An arginine stands on one helix of the target site, between a strip of aspartates on one side and a patch of tyrosines, valines and a phenylalanine on the other. The target is a polymerase nucleotidyl transferase domain-containing protein from Eubacteriales, possibly just one domain of it. The binder is an 87-residue minibinder that meets it with two helices.

Target sequence: MTEKKIREVLDKFAEEAKKIYGTKLESLILYGSCARGDFENDSDIDILILLNVPLESINSERKRILDISDKLDLEYDVVLAPVVQNYELYQKYISVSVFYQNVEREGVKIA

Starting binder: DLEEFIEFLAEEIKQEKDFLAEMVQNLIEQLIELAEKPNTSTEEVKKLLKKIKRKIKKKKKIIISFKKELIEAIKIDEAEEESESSQ

Structure prediction before any mutation:
Amino acid sequence: MTEKKIREVLDKFAEEAKKIYGTKLESLILYGSCARGDFENDSDIDILILLNVPLESINSERKRILDISDKLDLEYDVVLAPVVQNYELYQKYISVSVFYQNVEREGVKIA
Amino acid sequence: DLEEFIEFLAEEIKQEKDFLAEMVQNLIEQLIELAEKPNTSTEEVKKLLKKIKRKIKKKKKIIISFKKELIEAIKIDEAEEESESSQ
Repeated sequence: MTEKKIREVLDKFAEEAKKIYGTKLESLILYGSCARGDFENDSDIDILILLNVPLESINSERKRILDISDKLDLEYDVVLAPVVQNYELYQKYISVSVFYQNVEREGVKIA
Repeated sequence: DLEEFIEFLAEEIKQEKDFLAEMVQNLIEQLIELAEKPNTSTEEVKKLLKKIKRKIKKKKKIIISFKKELIEAIKIDEAEEESESSQ
């Protein structure tokens, strides 16, 4: 897995996520080894998807990204690891959550 | 606030477990569809199965990460309660 391949996958993922979510999409953030640049051939591509939707809608919105993630996994021979979260909760807990603090520190906004 | 954060983490863990269940169901359906194609090779099935295992493993790691945060938050909350009651 190369940086060029990761970029191609991320560009396609962002294009599809924008089609799915439209104005509901607040951010797409690459984090983990691919954002740090210390990825390996079998590393996952970690993406946080922040949506401006009610909390009760998160499960249905999460399901919408699965088909695209699975399609791109096969097409590009990678493993995408999406995490979907409500943007307001991300903002509320970023000061205390180790997970969100790591994403804020190392993450690269891709959309 | 610490109590609200604990409740948030508990809900996050529940939601990530629900997402894992939905992901597994979707991936199993894809595996069945692949196996039903007339020209599917054993190698294609093995490749998809390997990806399924990796996606499941990654989601479980994320769940474990939130569980660790939850345990730590509970420890801090218990320590604060003990300090307040001793005053």

Nothing here comes from an assay: the structures and all changes in binding are a model's predictions. Edits are always to the binder, and the residues it touches are the target's. Each trial is built on, and compared with, the parent sequence, meaning the best design so far.

Trial 1 combines F5N, N26R and I62F. In helix 1, Phe5 rests on target Tyr93, Val96 and Ser97, and Asn26 only grazes Leu66, Asp67 and Asp70. In helix 2, Ile62 hardly reaches Tyr31 and Val83. The set is worth a look, because it improves predicted binding, and it becomes the parent sequence. Asn5 keeps only Val96, but Arg26 lies along Lys63 and Leu66 and forms salt bridges with Asp67 and Asp70, while Phe62 settles on Val83 and Phe99. The longer side chains probably fill gaps, though their shares cannot be separated.

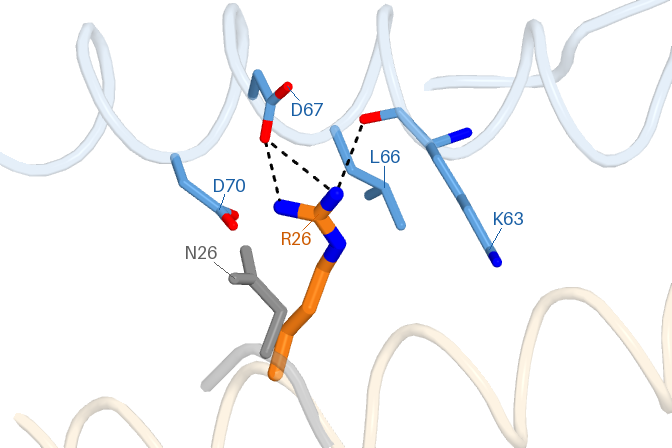
N26R beside target Lys63, Leu66, Asp67 and Asp70, with the old side chain gray, the new one orange and target residues blue. Throughout, dashed lines are the polar contacts of just the one model drawn; the text follows the consensus of the predictions, so the two can differ.

Trial 2 is Q15F, in helix 1, where Gln15 hydrogen-bonds to target Arg62. The variant's predicted affinity roughly matches the parent's, and the edit is dropped. Phe15 leans on Ile58 and Arg62, apparently an even trade of a polar contact for a nonpolar one.

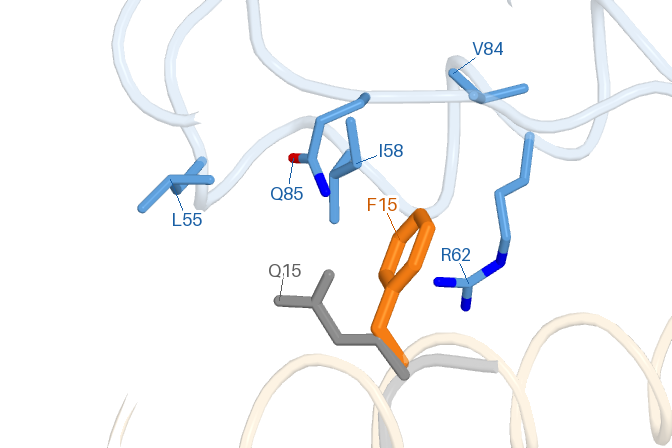
Q15F with target Ile58, Arg62 and Gln85.

Trial 3 is F8W, in helix 1, where Phe8 sits against target Leu89, Tyr93 and Tyr100. In this model, the edit appears to leave the binder no better or worse at binding, so the parent stays. Trp8 keeps both tyrosines and exchanges Leu89 for Ser97. The patch seems to accept a larger ring without rewarding it.

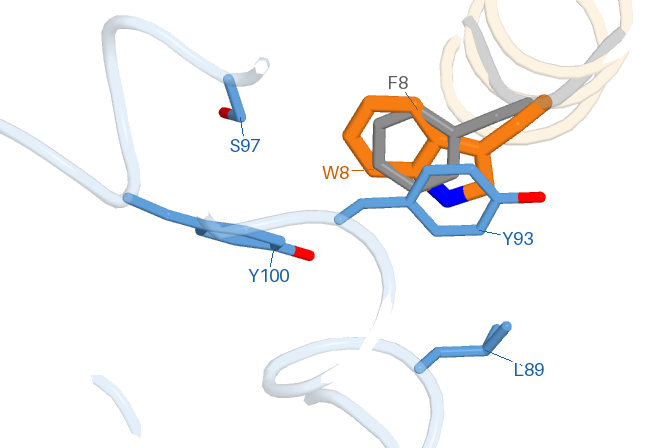
F8W among target Leu89, Tyr93, Ser97 and Tyr100.

Trial 4 is N5F, at a position where Asn5 touches only target Val96. The variant is predicted to bind far better and becomes the parent sequence. Phe5 again covers Tyr93, Val96 and Ser97, a largely nonpolar surface that likely suits a ring better than a small amide. Binder Glu16 also gains a salt bridge with target Arg62. The gain in trial 1 therefore probably came from N26R, I62F or both, in spite of F5N.

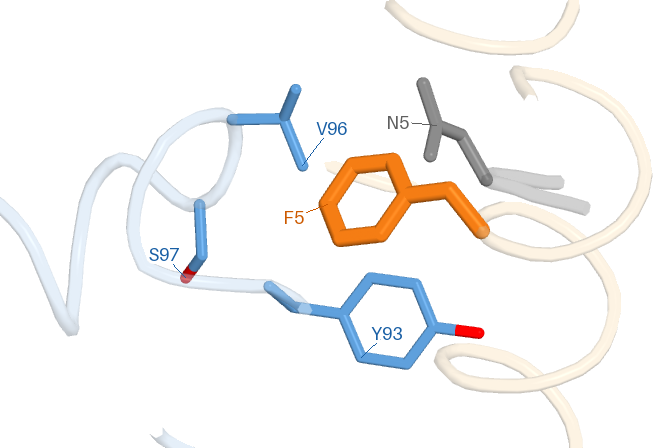
N5F against target Tyr93, Val96 and Ser97.

Trial 5 is E12D, in helix 1. Glu12 has a salt bridge with target Arg62 and a hydrogen bond to Gln85. With this edit included, the binder is expected to track the parent closely, and the parent is kept. Asp12 holds both contacts, so a shorter acid seems to have enough reach.

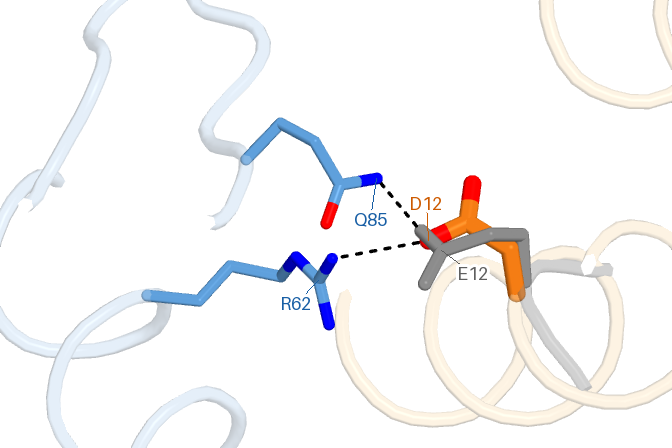
E12D with target Arg62 and Gln85.

Trial 6 is E22Q, in helix 1, where Glu22 lies against target Lys63 and Leu66. Grafting it onto the parent leaves the modelled grip about the same, and it is not retained. Gln22 touches only Lys63. The negative charge here seems to contribute little.

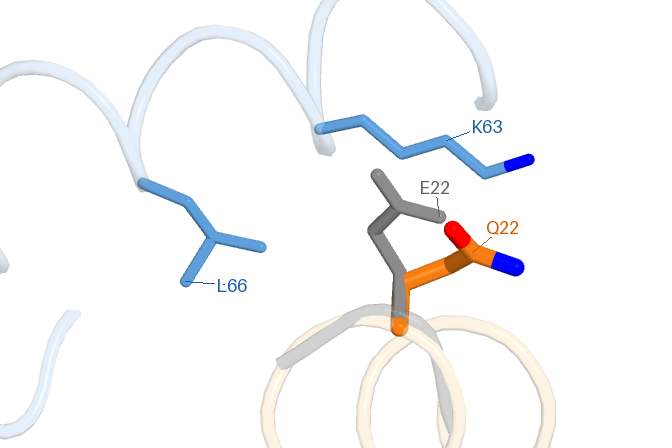
E22Q near target Lys63 and Leu66.

Trial 7 combines F8W, D18Y and K51E. Phe8 sits on target Leu89, Tyr93 and Tyr100, and Asp18, also in helix 1, bonds to Asn59 and pairs with Lys63. Lys51, in helix 2, pairs with Asp77 and bonds to the Asp73 backbone. The combination is worth a look, because it severely impairs predicted binding, and it is discarded. Trp8 keeps the same neighbours, Tyr18 finds no stable contact, and Glu51 puts a negative charge near Asp77. F8W was neutral on an earlier parent, so the lost salt bridges and the repulsion are the likelier causes.

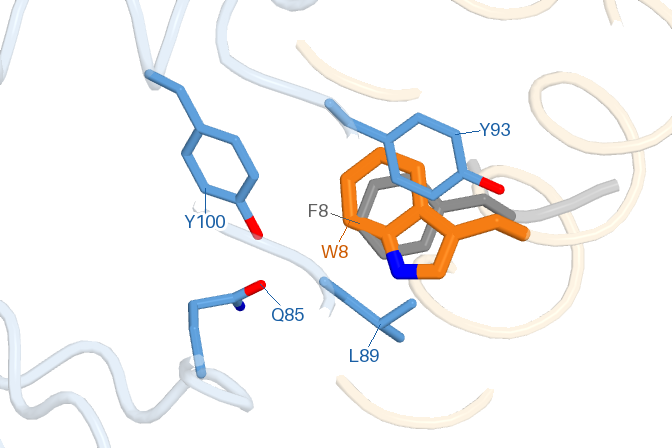
F8W with target Gln85, Leu89, Tyr93 and Tyr100.

Trial 8 makes Q15N, E16F and E22F along helix 1. Gln15 touches target Asn59 and bonds to Arg62, Glu16 pairs with Arg62, and Glu22 lies on Lys63 and Leu66. Computed affinity is about level with the parent, which stays. Asn15 bonds to Asn59, Phe16 rests on Arg62, and Phe22 keeps Lys63 and Leu66. Rings laid on these long side chains may make up for the lost polar contacts.

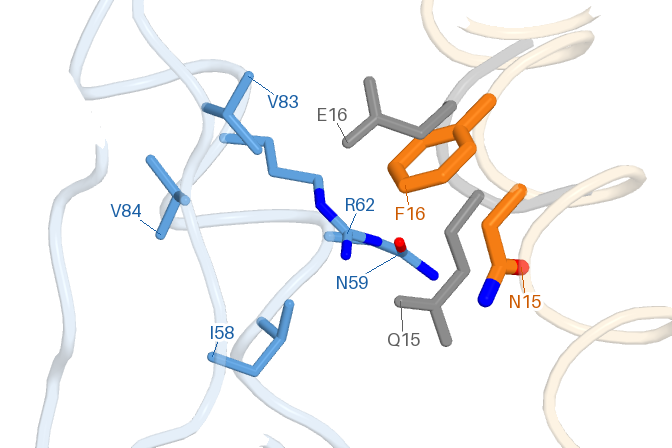
Q15N and E16F near target Ile58, Asn59 and Arg62.

Trial 9 combines E16F, D18E and E69Y. Glu16 pairs with target Arg62, and Asp18 engages Asn59 and Lys63. Glu69, in helix 2, hydrogen-bonds to Ser97 and the backbone of Val98 and Phe99. In this model, the edits appear to leave the binder far worse at binding, and they are dropped. The binder cannot be placed reliably, so its new contacts are unknown. One possibility is that tyrosine cannot replace a carboxylate accepting hydrogen bonds from backbone amides.

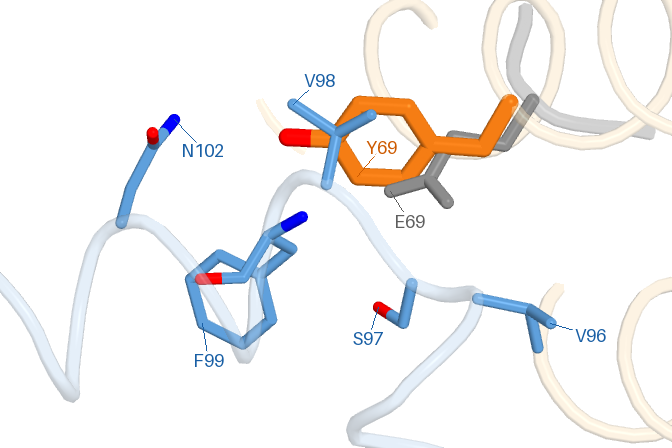
E69Y beside target Ser97, Val98 and Phe99.

Trial 10 combines E4F, F5L and Q15N in helix 1. Glu4 pairs with target Lys92, Phe5 covers Tyr93, Val96 and Ser97, and Gln15 meets Asn59 and Arg62. The variant is predicted to bind much worse and is set aside. Phe4 rests on Lys92, Tyr93 and Val96 in place of the salt bridge, and Asn15 still bonds to Arg62. Leu5 reaches only Val96, as Asn5 did, which makes the missing ring a plausible contributor.

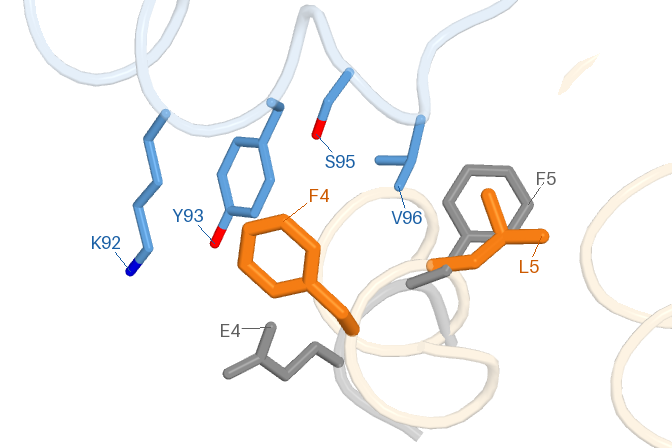
E4F and F5L near target Lys92, Tyr93 and Val96, with the old binder laid onto the new pose.

Trial 11 combines F8L, K55N and K59E. Phe8 contacts target Leu89, Tyr93 and Tyr100. In helix 2, Lys55 pairs with Asp73 and bonds to the Leu80 backbone, and Lys59 bonds to the Pro82 backbone. With these edits included, the binder is expected to fall far short of the parent, so none is kept. No trustworthy arrangement of the complex emerges. Removing positive charge beside an acidic surface may be costly, and glutamate cannot donate a hydrogen bond to a backbone carbonyl.

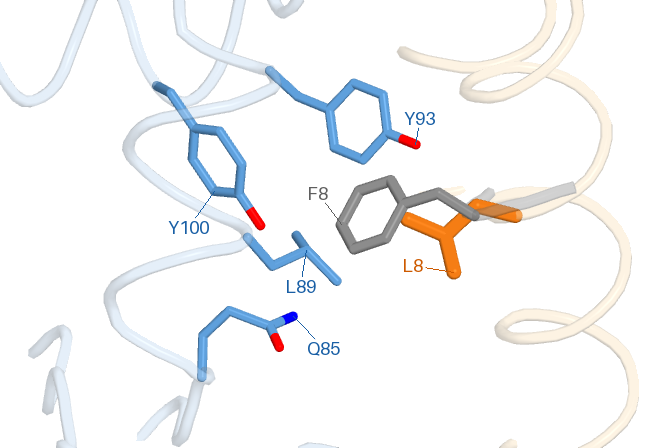
F8L with target Gln85, Leu89, Tyr93 and Tyr100.

Trial 12 is F8L alone, again replacing the ring that meets target Leu89, Tyr93 and Tyr100. Grafting it onto the parent loosens the predicted grip, and the parent stands. Leu8 loses Tyr100, which both phenylalanine and tryptophan reach, so the position seems to need an aromatic's span. The loss is milder than in trial 11, suggesting that the lysine edits added harm there.

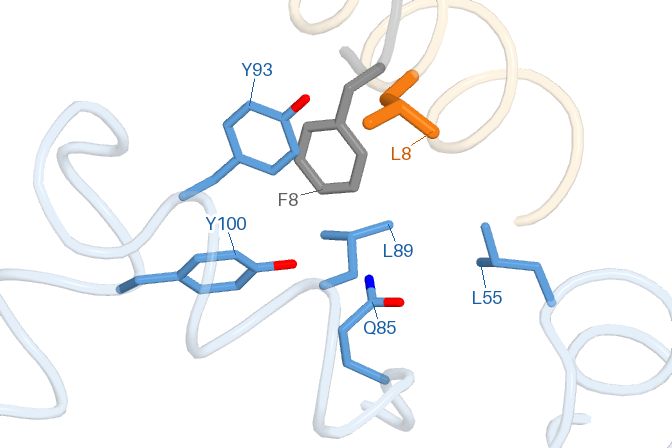
F8L among target Leu55, Leu89, Tyr93 and Tyr100.

Trial 13 combines E16I, F19W and F66L. Glu16 pairs with target Arg62, and Phe19, also in helix 1, nestles against Arg62, Lys63, Ile65 and Leu66. Phe66, in helix 2, rests on Phe99. The set merits a look, because it impairs modelled binding, and it is not carried forward. Ile16 touches Arg62 without a charge, Trp19 shifts toward Pro82, Val83 and Val84, and Leu66 of the binder has no lasting partner. Any of these changes could be responsible.

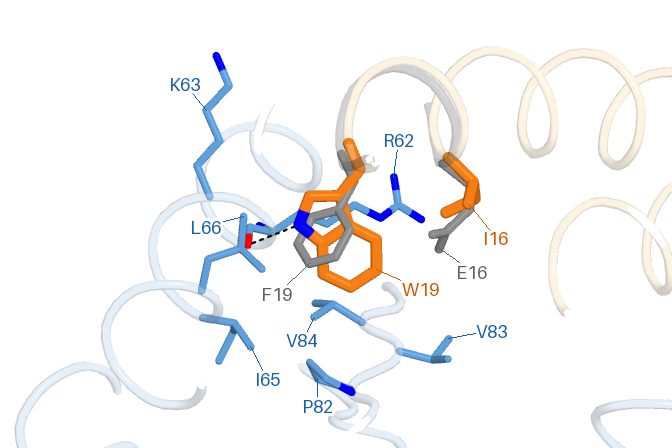
F19W and E16I with target Arg62, Leu66, Pro82, Val83 and Val84.

Trial 14 is E16Q, at the glutamate that pairs with target Arg62. Predicted affinity falls below the parent's, and the edit is dropped. Gln16 only brushes Arg62. It offers neither the charge of glutamate nor the broad face of the phenylalanine tolerated in trial 8, which may explain the loss.

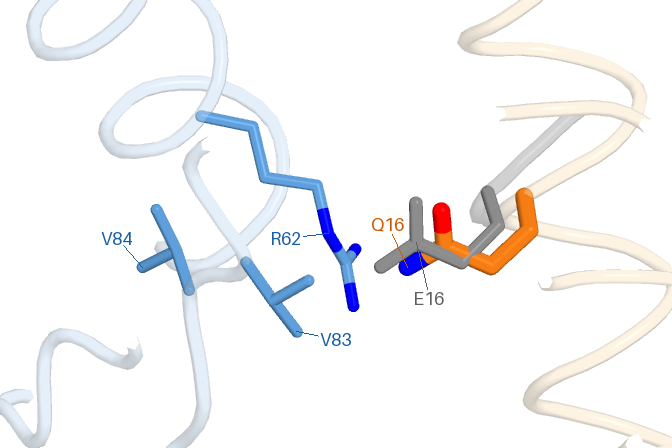
E16Q near target Arg62, Val83 and Val84.

Trial 15 combines M23Q, K47R and F66L. Met23, in helix 1, touches target Leu66, while in helix 2 Lys47 pairs with Asp77 and Phe66 rests on Phe99. In this model, the edits appear to leave the binder much worse at binding, so the parent stays. Gln23 and Arg47 keep their partners, but the new leucine again loses Phe99. That loss, along with a polar amide against target Leu66, may weaken the nonpolar contact.

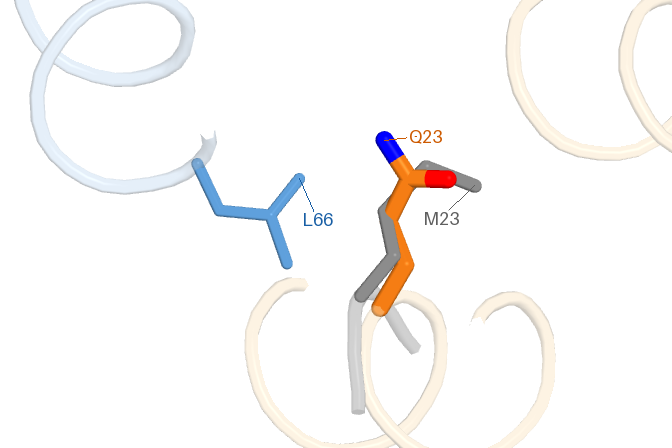
M23Q beside target Leu66.

Trial 16 combines E4R, F5L and R26Q. Glu4 pairs with target Lys92, Phe5 covers Tyr93, Val96 and Ser97, and Arg26 lies on Leu66 and pairs with Asp67. The variant is predicted to bind far worse and is discarded. Arg4 bonds only to the Lys92 backbone, Leu5 keeps only Val96, and Gln26 stays on Leu66 with just a hydrogen bond to Asp67. Binder Glu12 and Glu16 also lose their salt bridges with target Arg62. The damage is probably shared between lost charge pairs and the lost ring.

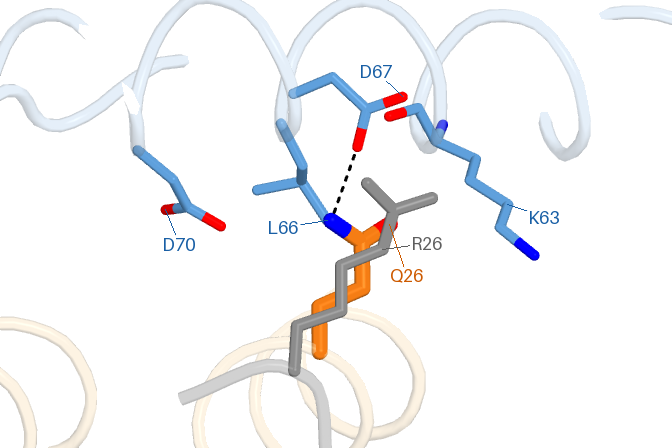
R26Q with target Lys63, Leu66, Asp67 and Asp70.

Trial 17 combines E12D, E22Q and K58R. Glu12 engages target Arg62 and Gln85, and Glu22 lies on Lys63 and Leu66. Lys58, in helix 2, touches Ala81 and pairs with Asp44 and Asp46. With these edits included, the binder is expected to underperform the parent, which is kept. Asp12 and Arg58 retain their partners and Gln22 loses Leu66, as it did alone, so the contacts do not explain the drop. The first two edits were neutral singly, which points to K58R or to the combination.

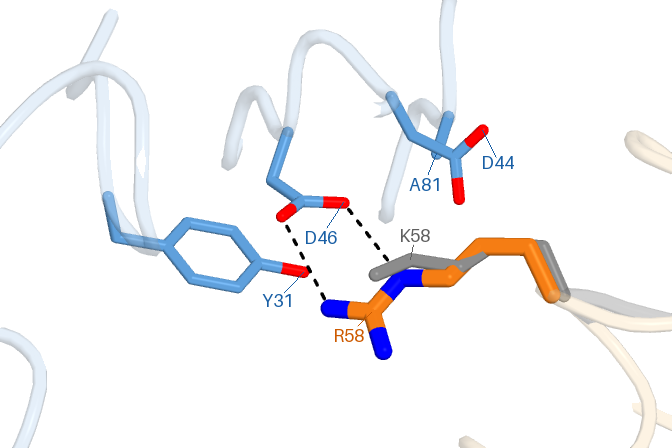
K58R with target Tyr31, Asp44, Asp46 and Ala81.

Trial 18 combines F5M, F19W and E22R. Phe5 covers target Tyr93, Val96 and Ser97, Phe19 meets Arg62, Lys63, Ile65 and Leu66, and Glu22 lies on Lys63 and Leu66. Grafting these onto the parent greatly loosens the predicted grip, and they are dropped. Met5 touches only Val96, Trp19 exchanges Lys63 and Ile65 for Val83 and Val84, and Arg22 scarcely reaches Asn59. The missing ring at position 5 is again a suspect, and Arg22 may also be repelled by Lys63.

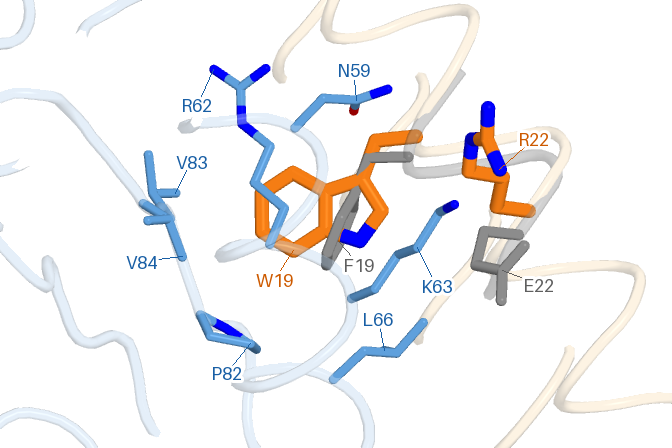
F19W and E22R near target Asn59, Arg62, Lys63, Leu66 and Val83.

The best design is the one from trial 4, which differs from the start only by N26R and I62F. It is predicted to bind far better than the start, with a confidently modelled interface.

Final binder: DLEEFIEFLAEEIKQEKDFLAEMVQRLIEQLIELAEKPNTSTEEVKKLLKKIKRKIKKKKKFIISFKKELIEAIKIDEAEEESESSQ

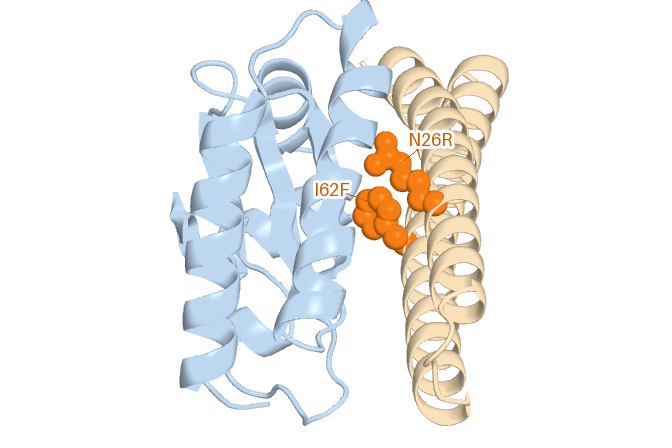
The whole final complex, with the target pale blue, the binder pale orange and the side chains changed by N26R and I62F as orange spheres.

Against this target, the predictions most clearly favor aromatic rings at binder positions 5 and 8, covering target Tyr93, Val96 and Tyr100. Phenylalanine suits position 5, where asparagine, leucine and methionine all miss Tyr93. Position 8 takes phenylalanine or tryptophan, while leucine costs predicted binding. Around target Arg62, they favor an acid of either length at position 12 and glutamate over glutamine at 16. Positions 15 and 22 tolerate some variety.

The remaining preferences rest on edits made in groups and are less certain. The predictions favor Arg26 reaching target Asp67, Phe62 and Phe66 against target Phe99, and Phe19 and Met23 against target Leu66. They also favor keeping binder Glu4 and Asp18 opposite target lysines, Glu69 at the backbone of target Val98 and Phe99, and the lysines of helix 2 facing the aspartates and exposed backbone. The changes to avoid are shrinking the interface rings, placing like charges together and giving up a salt bridge with nothing in its place.